# Mutating a nanobody against a Parcubacteria plasmid stabilization protein

The target is a plasmid stabilization protein from the Parcubacteria group, or possibly one domain of it: MKIIFHRDFHKRYEKMRPSEQKRTDERIRIFQQNRSHPILNNHTLSYPYEGCRSINITGDLRAVFREIAPDVIRFIIAGTHAELYE

The starting nanobody, numbered sequentially rather than by an antibody scheme: QVQLVESGGGVVQTGDSLMLSCTVSGHSFSKQPAGWFRQTPRKQREFVAAIGGTSGVAIYGNSVKGRFTVSRDNAKNMVYLRMNSLKPEDTAVYFCAVKKRPVLGSFEEEQYDYWGQGTQVTVSS

A model of the two together, with the target as the first chain:
């Protein structure tokens, strides 16, 4: 599995509190081992993120990703429900 | 300018332990992930271990999980790799690498921006 990060994901990650950054790194680690792990709540998204999926980081914080090629994952953006859908 | 210098390589016996060090100079790297890769003559460069900057989360390649420990000392700008229960298969040149961006994420060498020159580890039977 290859993981790449969009510029918008990097920007949001850099603004996370240290505890949120830790949880993000932990959830991406779990994702790399087993993307179907229950703690991730990995699920498809609808408008405006059609073709994307989401995993849970902590609280209301989510990471949005897309499989752009077989076994190639791009994390597009992170944010709370309000930040993603406002 | 960022420079990485590995040290601590050498020749050891099967079952031995060894600790590699990487000195990072030029800038503070306390928020940047750092990792270790290794290269053998017969194979492409293999991911060994990485550790997040702020997060401190460690990730390991499957072949070394449970035997190796990556750690960092941000006050000294150092990254370490403690290698226990060494096997002949661990024989390689070990490279230290640092990412510009702070998310730990990827095993892929293309995600690492700064590289050391490497240090040889040889494990005899």

All structures and outcomes here are model predictions, with no experimental testing behind them.

## V57R

The first design replaces Val57, in the nanobody's CDR2 loop, with arginine. The mutation is expected to hurt badly. The original valine rests against Asp25, Glu26 and Arg29 on a target helix, while the arginine variant cannot be placed on the target with confidence.

Two nearby acidic residues make a positive charge look attractive. But arginine is far longer than valine, and the target's Arg29 carries the same charge, so crowding or repulsion may outweigh any attraction. The starting sequence remains the incumbent, the best design so far.

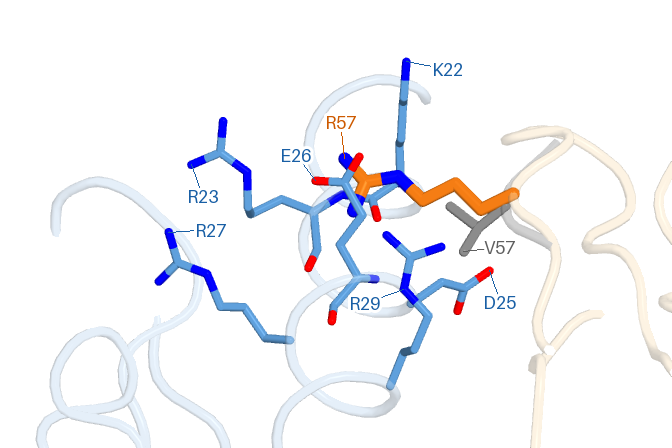
V57R laid onto the earlier design's pose, with the old side chain in gray, the new one in orange and target residues, including Asp25, Glu26 and Arg29, in blue. In every panel, a dashed line is a polar contact in that particular model; the discussion ignores those that don't recur across predictions.

## G105E

In CDR3, Gly105 becomes glutamate, and predicted affinity is much lower. The glycine's backbone forms a hydrogen bond with the target's Gln32. With glutamate, no reliable binding arrangement emerges.

Glycine has no side chain, so it fits tight spaces and allows backbone angles that other residues find costly. The loop may depend on either property, and the mutation is dropped.

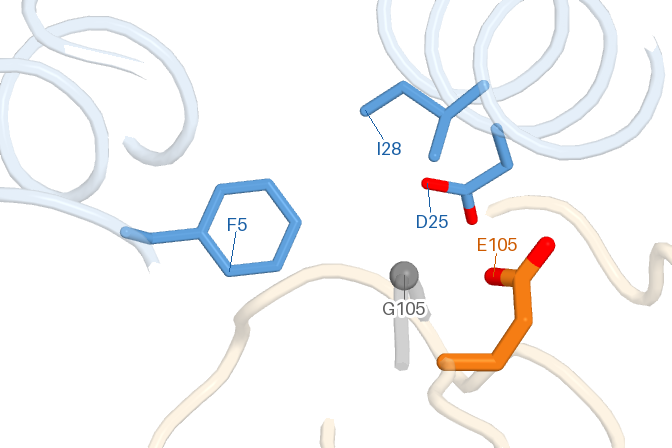
G105E laid onto the earlier design's pose, with the target's Phe5, Asp25 and Ile28.

## G105S

Serine takes the place of the same glycine. This design also underperforms in silico by a wide margin. Its position on the target is uncertain, so there is no telling whether the backbone bond to the target's Gln32 survives.

Because serine is small and uncharged, glutamate's length and charge cannot account for both results. The simpler inference is that this position has little tolerance for a side chain. Gly105 stays.

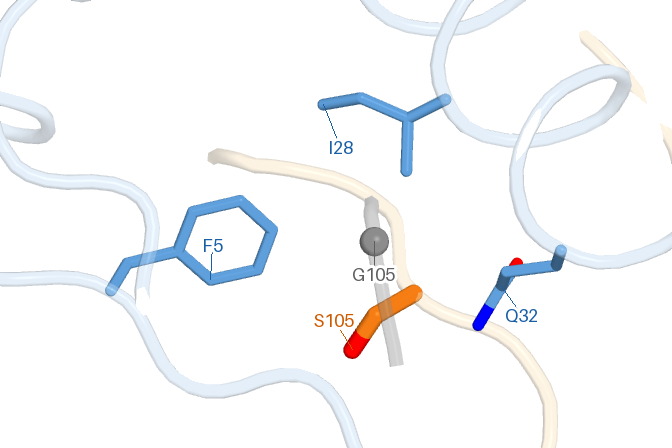
G105S, shown with the target's Phe5, Ile28 and Gln32.

## P102I

Pro102 in CDR3 is changed to isoleucine, a mutation predicted to be beneficial. Both residues lie against the target's Tyr13 and Glu14. The new contacts appear farther along the loop, where the nanobody's Glu108 now touches the target's Ile3 and forms a hydrogen bond with its backbone.

Proline's ring restricts the backbone, so replacing it may let CDR3 settle more comfortably. Isoleucine also offers a hydrocarbon surface suited to a tyrosine ring. This design becomes the incumbent.

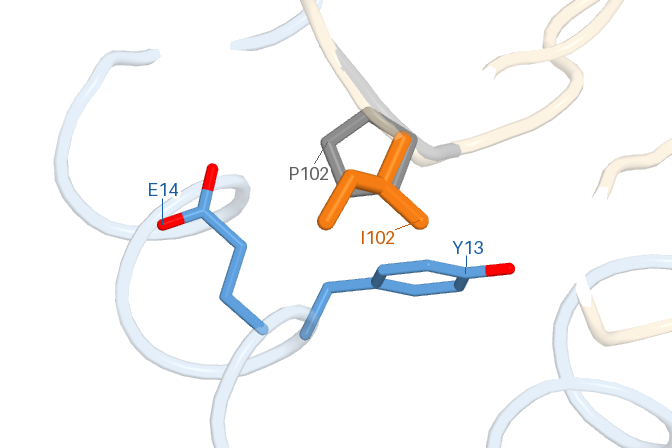
P102I, shown with the target's Tyr13 and Glu14.

## V57L

Back in CDR2, Val57 is lengthened to leucine. Predicted affinity falls far below the incumbent's. In the incumbent, the valine contacts the target's Lys22 as well as Asp25, Glu26 and Arg29. Leucine keeps the others but loses Lys22, and the nanobody's Phe107 comes away from the target's Gln32.

Leucine adds only a carbon, but it also moves the branch point away from the backbone. Together with the arginine result, this suggests that a short side chain fits best against the helix. Valine is retained.

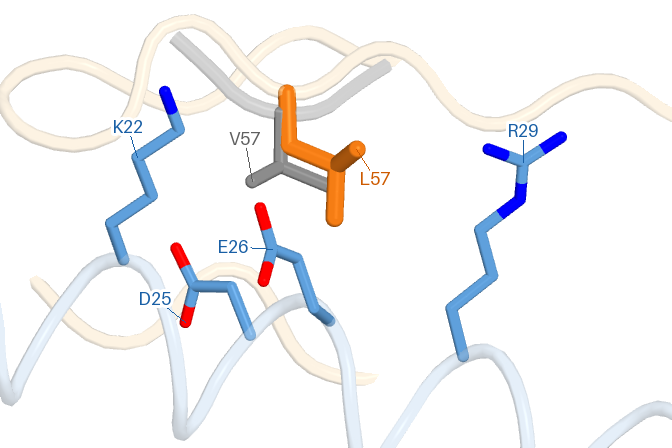
V57L, shown with the target's Lys22, Asp25, Glu26 and Arg29.

## L104I

Swapping Leu104 in CDR3 for its isomer, isoleucine, is predicted to be strongly deleterious. The leucine leans on the target's Asp25 and bonds to it through its backbone. Isoleucine loses that hydrogen bond while touching Phe5, Phe9, Tyr13, Asp25 and Ile28 on the target, and the whole nanobody shifts.

In the new position, the nanobody's Tyr60 makes a backbone hydrogen bond to the target's Gln32, its Val103 reaches His10, and its Phe107 reaches Ile3. In exchange, its Ala58 loses a backbone bond to the target's Arg29, its Arg101 leaves His10, and its Ile102 leaves Tyr13.

A residue can thus gain hydrophobic neighbors while the design as a whole suffers. Leucine's particular shape may be what holds the loop in register, and the incumbent keeps it.

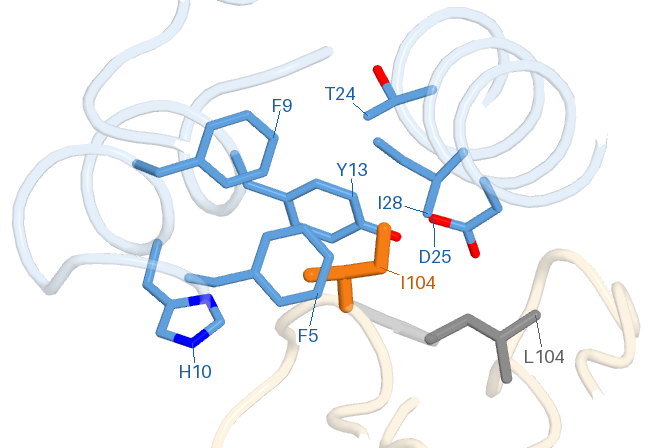
L104I, shown with target residues including Phe5, Phe9, Tyr13, Asp25 and Ile28.

## I102W

Tryptophan replaces the nanobody's Ile102, and the design underperforms severely in silico. The large ring still meets the target's Tyr13 and Glu14, but other contacts give way. The nanobody's Arg101 loses the salt bridge it makes to Glu14 in the incumbent, and its Glu108 loses both the hydrogen bond and the close contact with the target's Ile3.

An aromatic residue beside a tyrosine can be a good match. Here the extra bulk probably displaces the surrounding loop, so Ile102 carries forward.

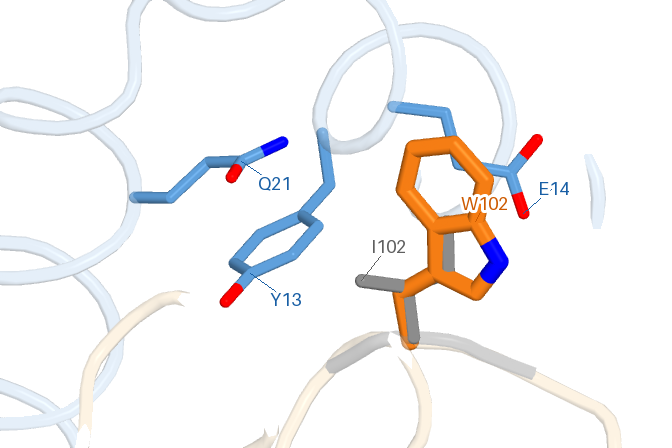
I102W, shown with the target's Tyr13, Glu14 and Gln21.

## L104V

The nanobody's Leu104 is shortened to valine, which is expected to hurt considerably. Where leucine has a defined place against the target's Asp25, the valine variant yields no trustworthy model of the complex.

Valine and isoleucine both branch right beside the backbone, whereas leucine branches one carbon farther out. Being hydrophobic seems insufficient here without the matching geometry. The incumbent is unchanged.

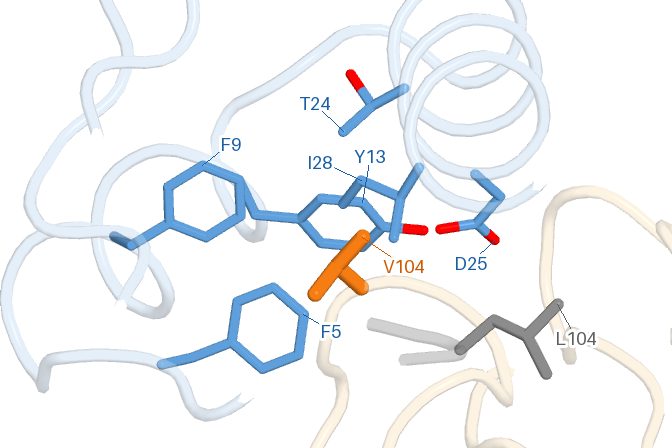
L104V laid onto the earlier design's pose, with target residues including Phe5, Tyr13, Asp25 and Ile28.

## E110D

Glu110 in CDR3 becomes aspartate, and predicted affinity is lower. Glutamate forms a salt bridge with the target's Lys2, which aspartate only grazes. The nanobody's Glu108 also lets go of the target's Ile3, while its Ser106 picks up a hydrogen bond to the Ile3 backbone.

The charge is the same, but the side chain is one carbon shorter. That lost reach is the likely cost, and the new serine bond does not appear to make up for it. Glutamate stays.

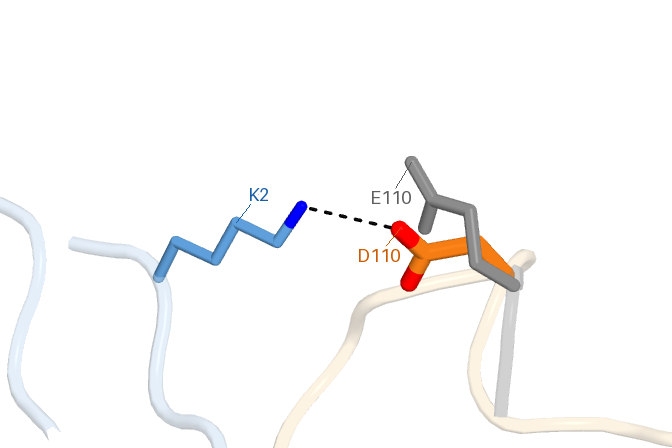
E110D, shown with the target's Lys2.

## I102L

The nanobody's Ile102 is exchanged for leucine. This design outperforms the incumbent in silico. Leucine sits against the same target residues, Tyr13 and Glu14, and no contacts are gained or lost elsewhere, so the contacts alone do not explain the result.

One possibility is that leucine's more distant branch fits the surface better while avoiding both proline's rigidity and tryptophan's bulk. The Leu102 design is the new incumbent.

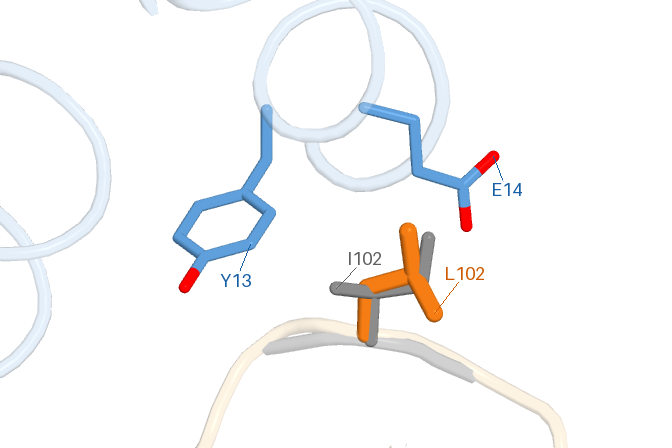
I102L, shown with the target's Tyr13 and Glu14.

## L104Y

Tyrosine is placed at position 104 of the nanobody. The change is predicted to be highly deleterious. Leucine's side chain and backbone both engage the target's Asp25, but with tyrosine it is unclear how the nanobody would sit at all.

A tyrosine hydroxyl can donate a hydrogen bond to aspartate, provided the rigid ring has room to point it there. Like isoleucine and valine, tyrosine probably has the wrong shape for this space, and it is not kept.

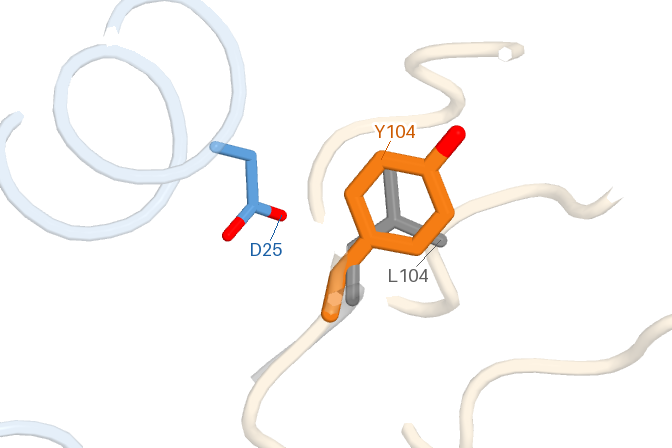
L104Y, shown with the target's Asp25.

## R101T

Changing Arg101 in CDR3 to threonine is expected to hurt. Arginine lies against the target's His10 and forms a salt bridge with Glu14. Threonine still touches His10, but it is short and uncharged and cannot make the bridge.

Farther along the loop, the nanobody's Glu108 loses side-by-side contact with the target's Ile3, and its Glu110 loses the salt bridge to Lys2. The arginine may therefore help steady CDR3 as well as pair with an opposite charge. It remains in the incumbent.

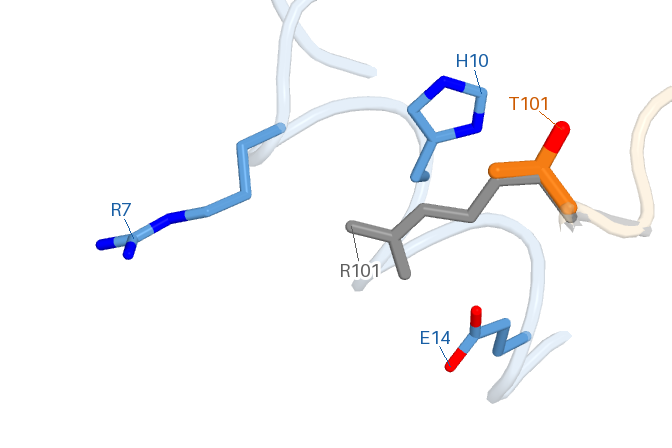
R101T, shown with the target's Arg7, His10 and Glu14.

## V103Q

With glutamine in place of Val103 in CDR3, predicted affinity is far lower. Valine nestles against the target's Phe5 and Tyr13, and glutamine extends to Phe9 as well. Meanwhile, the nanobody's Glu108 detaches from the target's Ile3 and its Glu110 loses the bridge to Lys2, although its Ser106 gains a bond to the Ile3 backbone.

Putting a polar amide among aromatic rings means stripping away its water, with few good hydrogen bond partners in return. That cost, along with the extra length, plausibly explains the result. Val103 is kept.

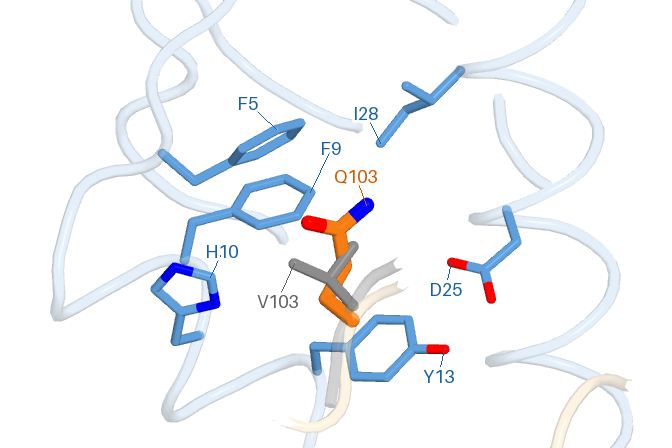
V103Q, shown with target residues including Phe5, Phe9 and Tyr13.

## I59T

Ile59 in CDR2 becomes threonine, and the design underperforms heavily in silico. Isoleucine rests on the target's Arg29, whereas the threonine variant has no dependable predicted placement.

Arginine is charged at its tip, but its hydrocarbon stem makes a useful partner for a nonpolar side chain. The smaller, more polar threonine may cover it poorly. The incumbent holds on to isoleucine.

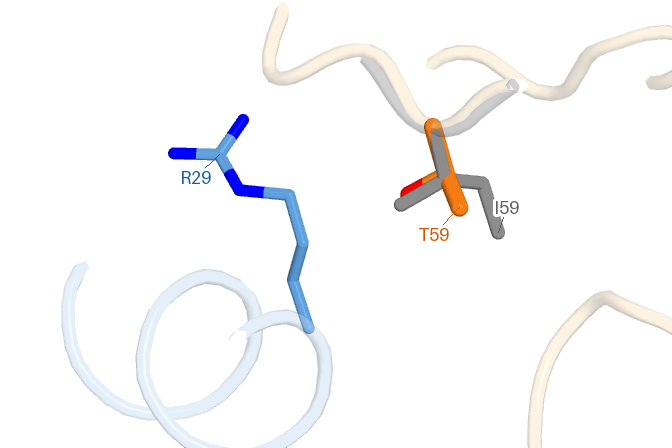
I59T laid onto the earlier design's pose, with the target's Arg29.

## T54F

Phenylalanine replaces Thr54 in CDR2, a mutation predicted to be markedly deleterious. Threonine sits against the target's Pro18. Phenylalanine gives up that contact and merely brushes Gln21. Over in CDR3, the nanobody's Glu108 no longer lies against the target's Ile3, and its Glu110 loses the salt bridge to Lys2.

Aromatic rings often stack well on proline, but this one seems too large to take threonine's place. Thr54 stays.

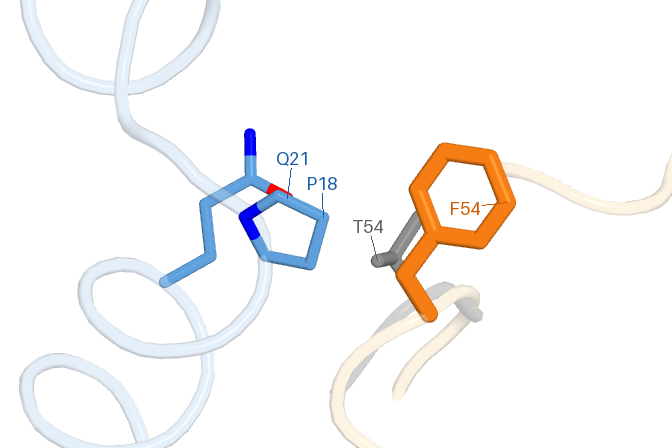
T54F, shown with the target's Pro18 and Gln21.

## L104A

The nanobody's Leu104 is trimmed to alanine, and predicted affinity drops steeply. Leucine's hold on the target's Asp25 gives way to a complex that cannot be modelled with any certainty.

Alanine could in principle make the same backbone hydrogen bond, so the side chain itself appears to matter. With smaller, larger and differently branched replacements all faring poorly, the likeliest reading is a specific need for leucine's size and shape. The mutation is set aside.

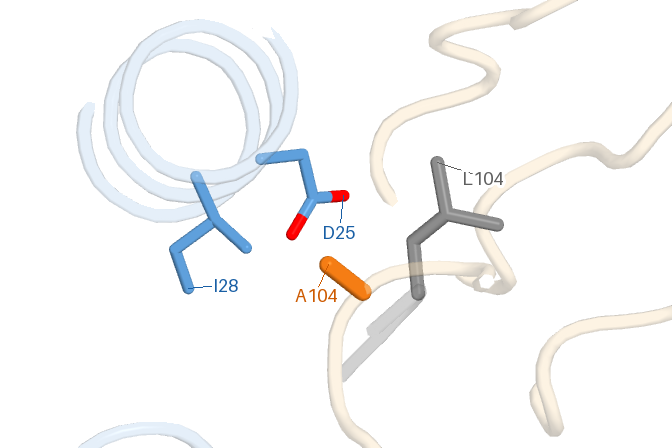
L104A, shown with the target's Asp25 and Ile28.

## The final design

The best design overall differs from the start only by P102L, reached by way of isoleucine. It outperforms the starting nanobody in silico by a large margin, and its interface is predicted with confidence.

Its sequence is: QVQLVESGGGVVQTGDSLMLSCTVSGHSFSKQPAGWFRQTPRKQREFVAAIGGTSGVAIYGNSVKGRFTVSRDNAKNMVYLRMNSLKPEDTAVYFCAVKKRLVLGSFEEEQYDYWGQGTQVTVSS

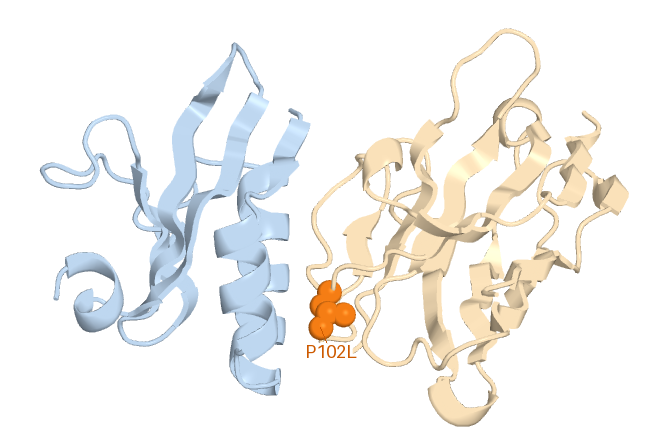
The whole final complex, with the target in pale blue, the nanobody in pale orange and the P102L side chain as orange spheres.

## What this target wants from a binder

In CDR2, the predictions favor compact side chains along the target's helix: Thr54 against Pro18, and Val57 against Lys22, Asp25, Glu26 and Arg29. The nanobody's Ile59 supplies nonpolar cover for the target's Arg29. Its Ser55 and the backbone of its Ala58 add hydrogen bonds to Asp25 and Arg29 respectively, though neither position was varied.

In CDR3, they favor a run of precisely shaped aliphatic residues: Leu102 against the target's Tyr13 and Glu14, Val103 against Phe5 and Tyr13, and Leu104 at Asp25. Glycine is preferred at position 105, even though in the final model it is the nanobody's Ser106 that bonds to the target's Gln32, with Phe107 alongside.

Long charged side chains flank this run, with the nanobody's Arg101 pairing with the target's Glu14 and its Glu110 with Lys2. Its Glu108 and Gln111 also form hydrogen bonds to the target's strand backbone at Ile3.

The predictions argue against extra bulk at nanobody positions 54 and 57, polar replacements at 59 and 103, shorter side chains at 101 and 110, and substitutions at 104 or 105. At 102, they favor a flexible, medium-sized hydrophobic side chain over either proline or tryptophan.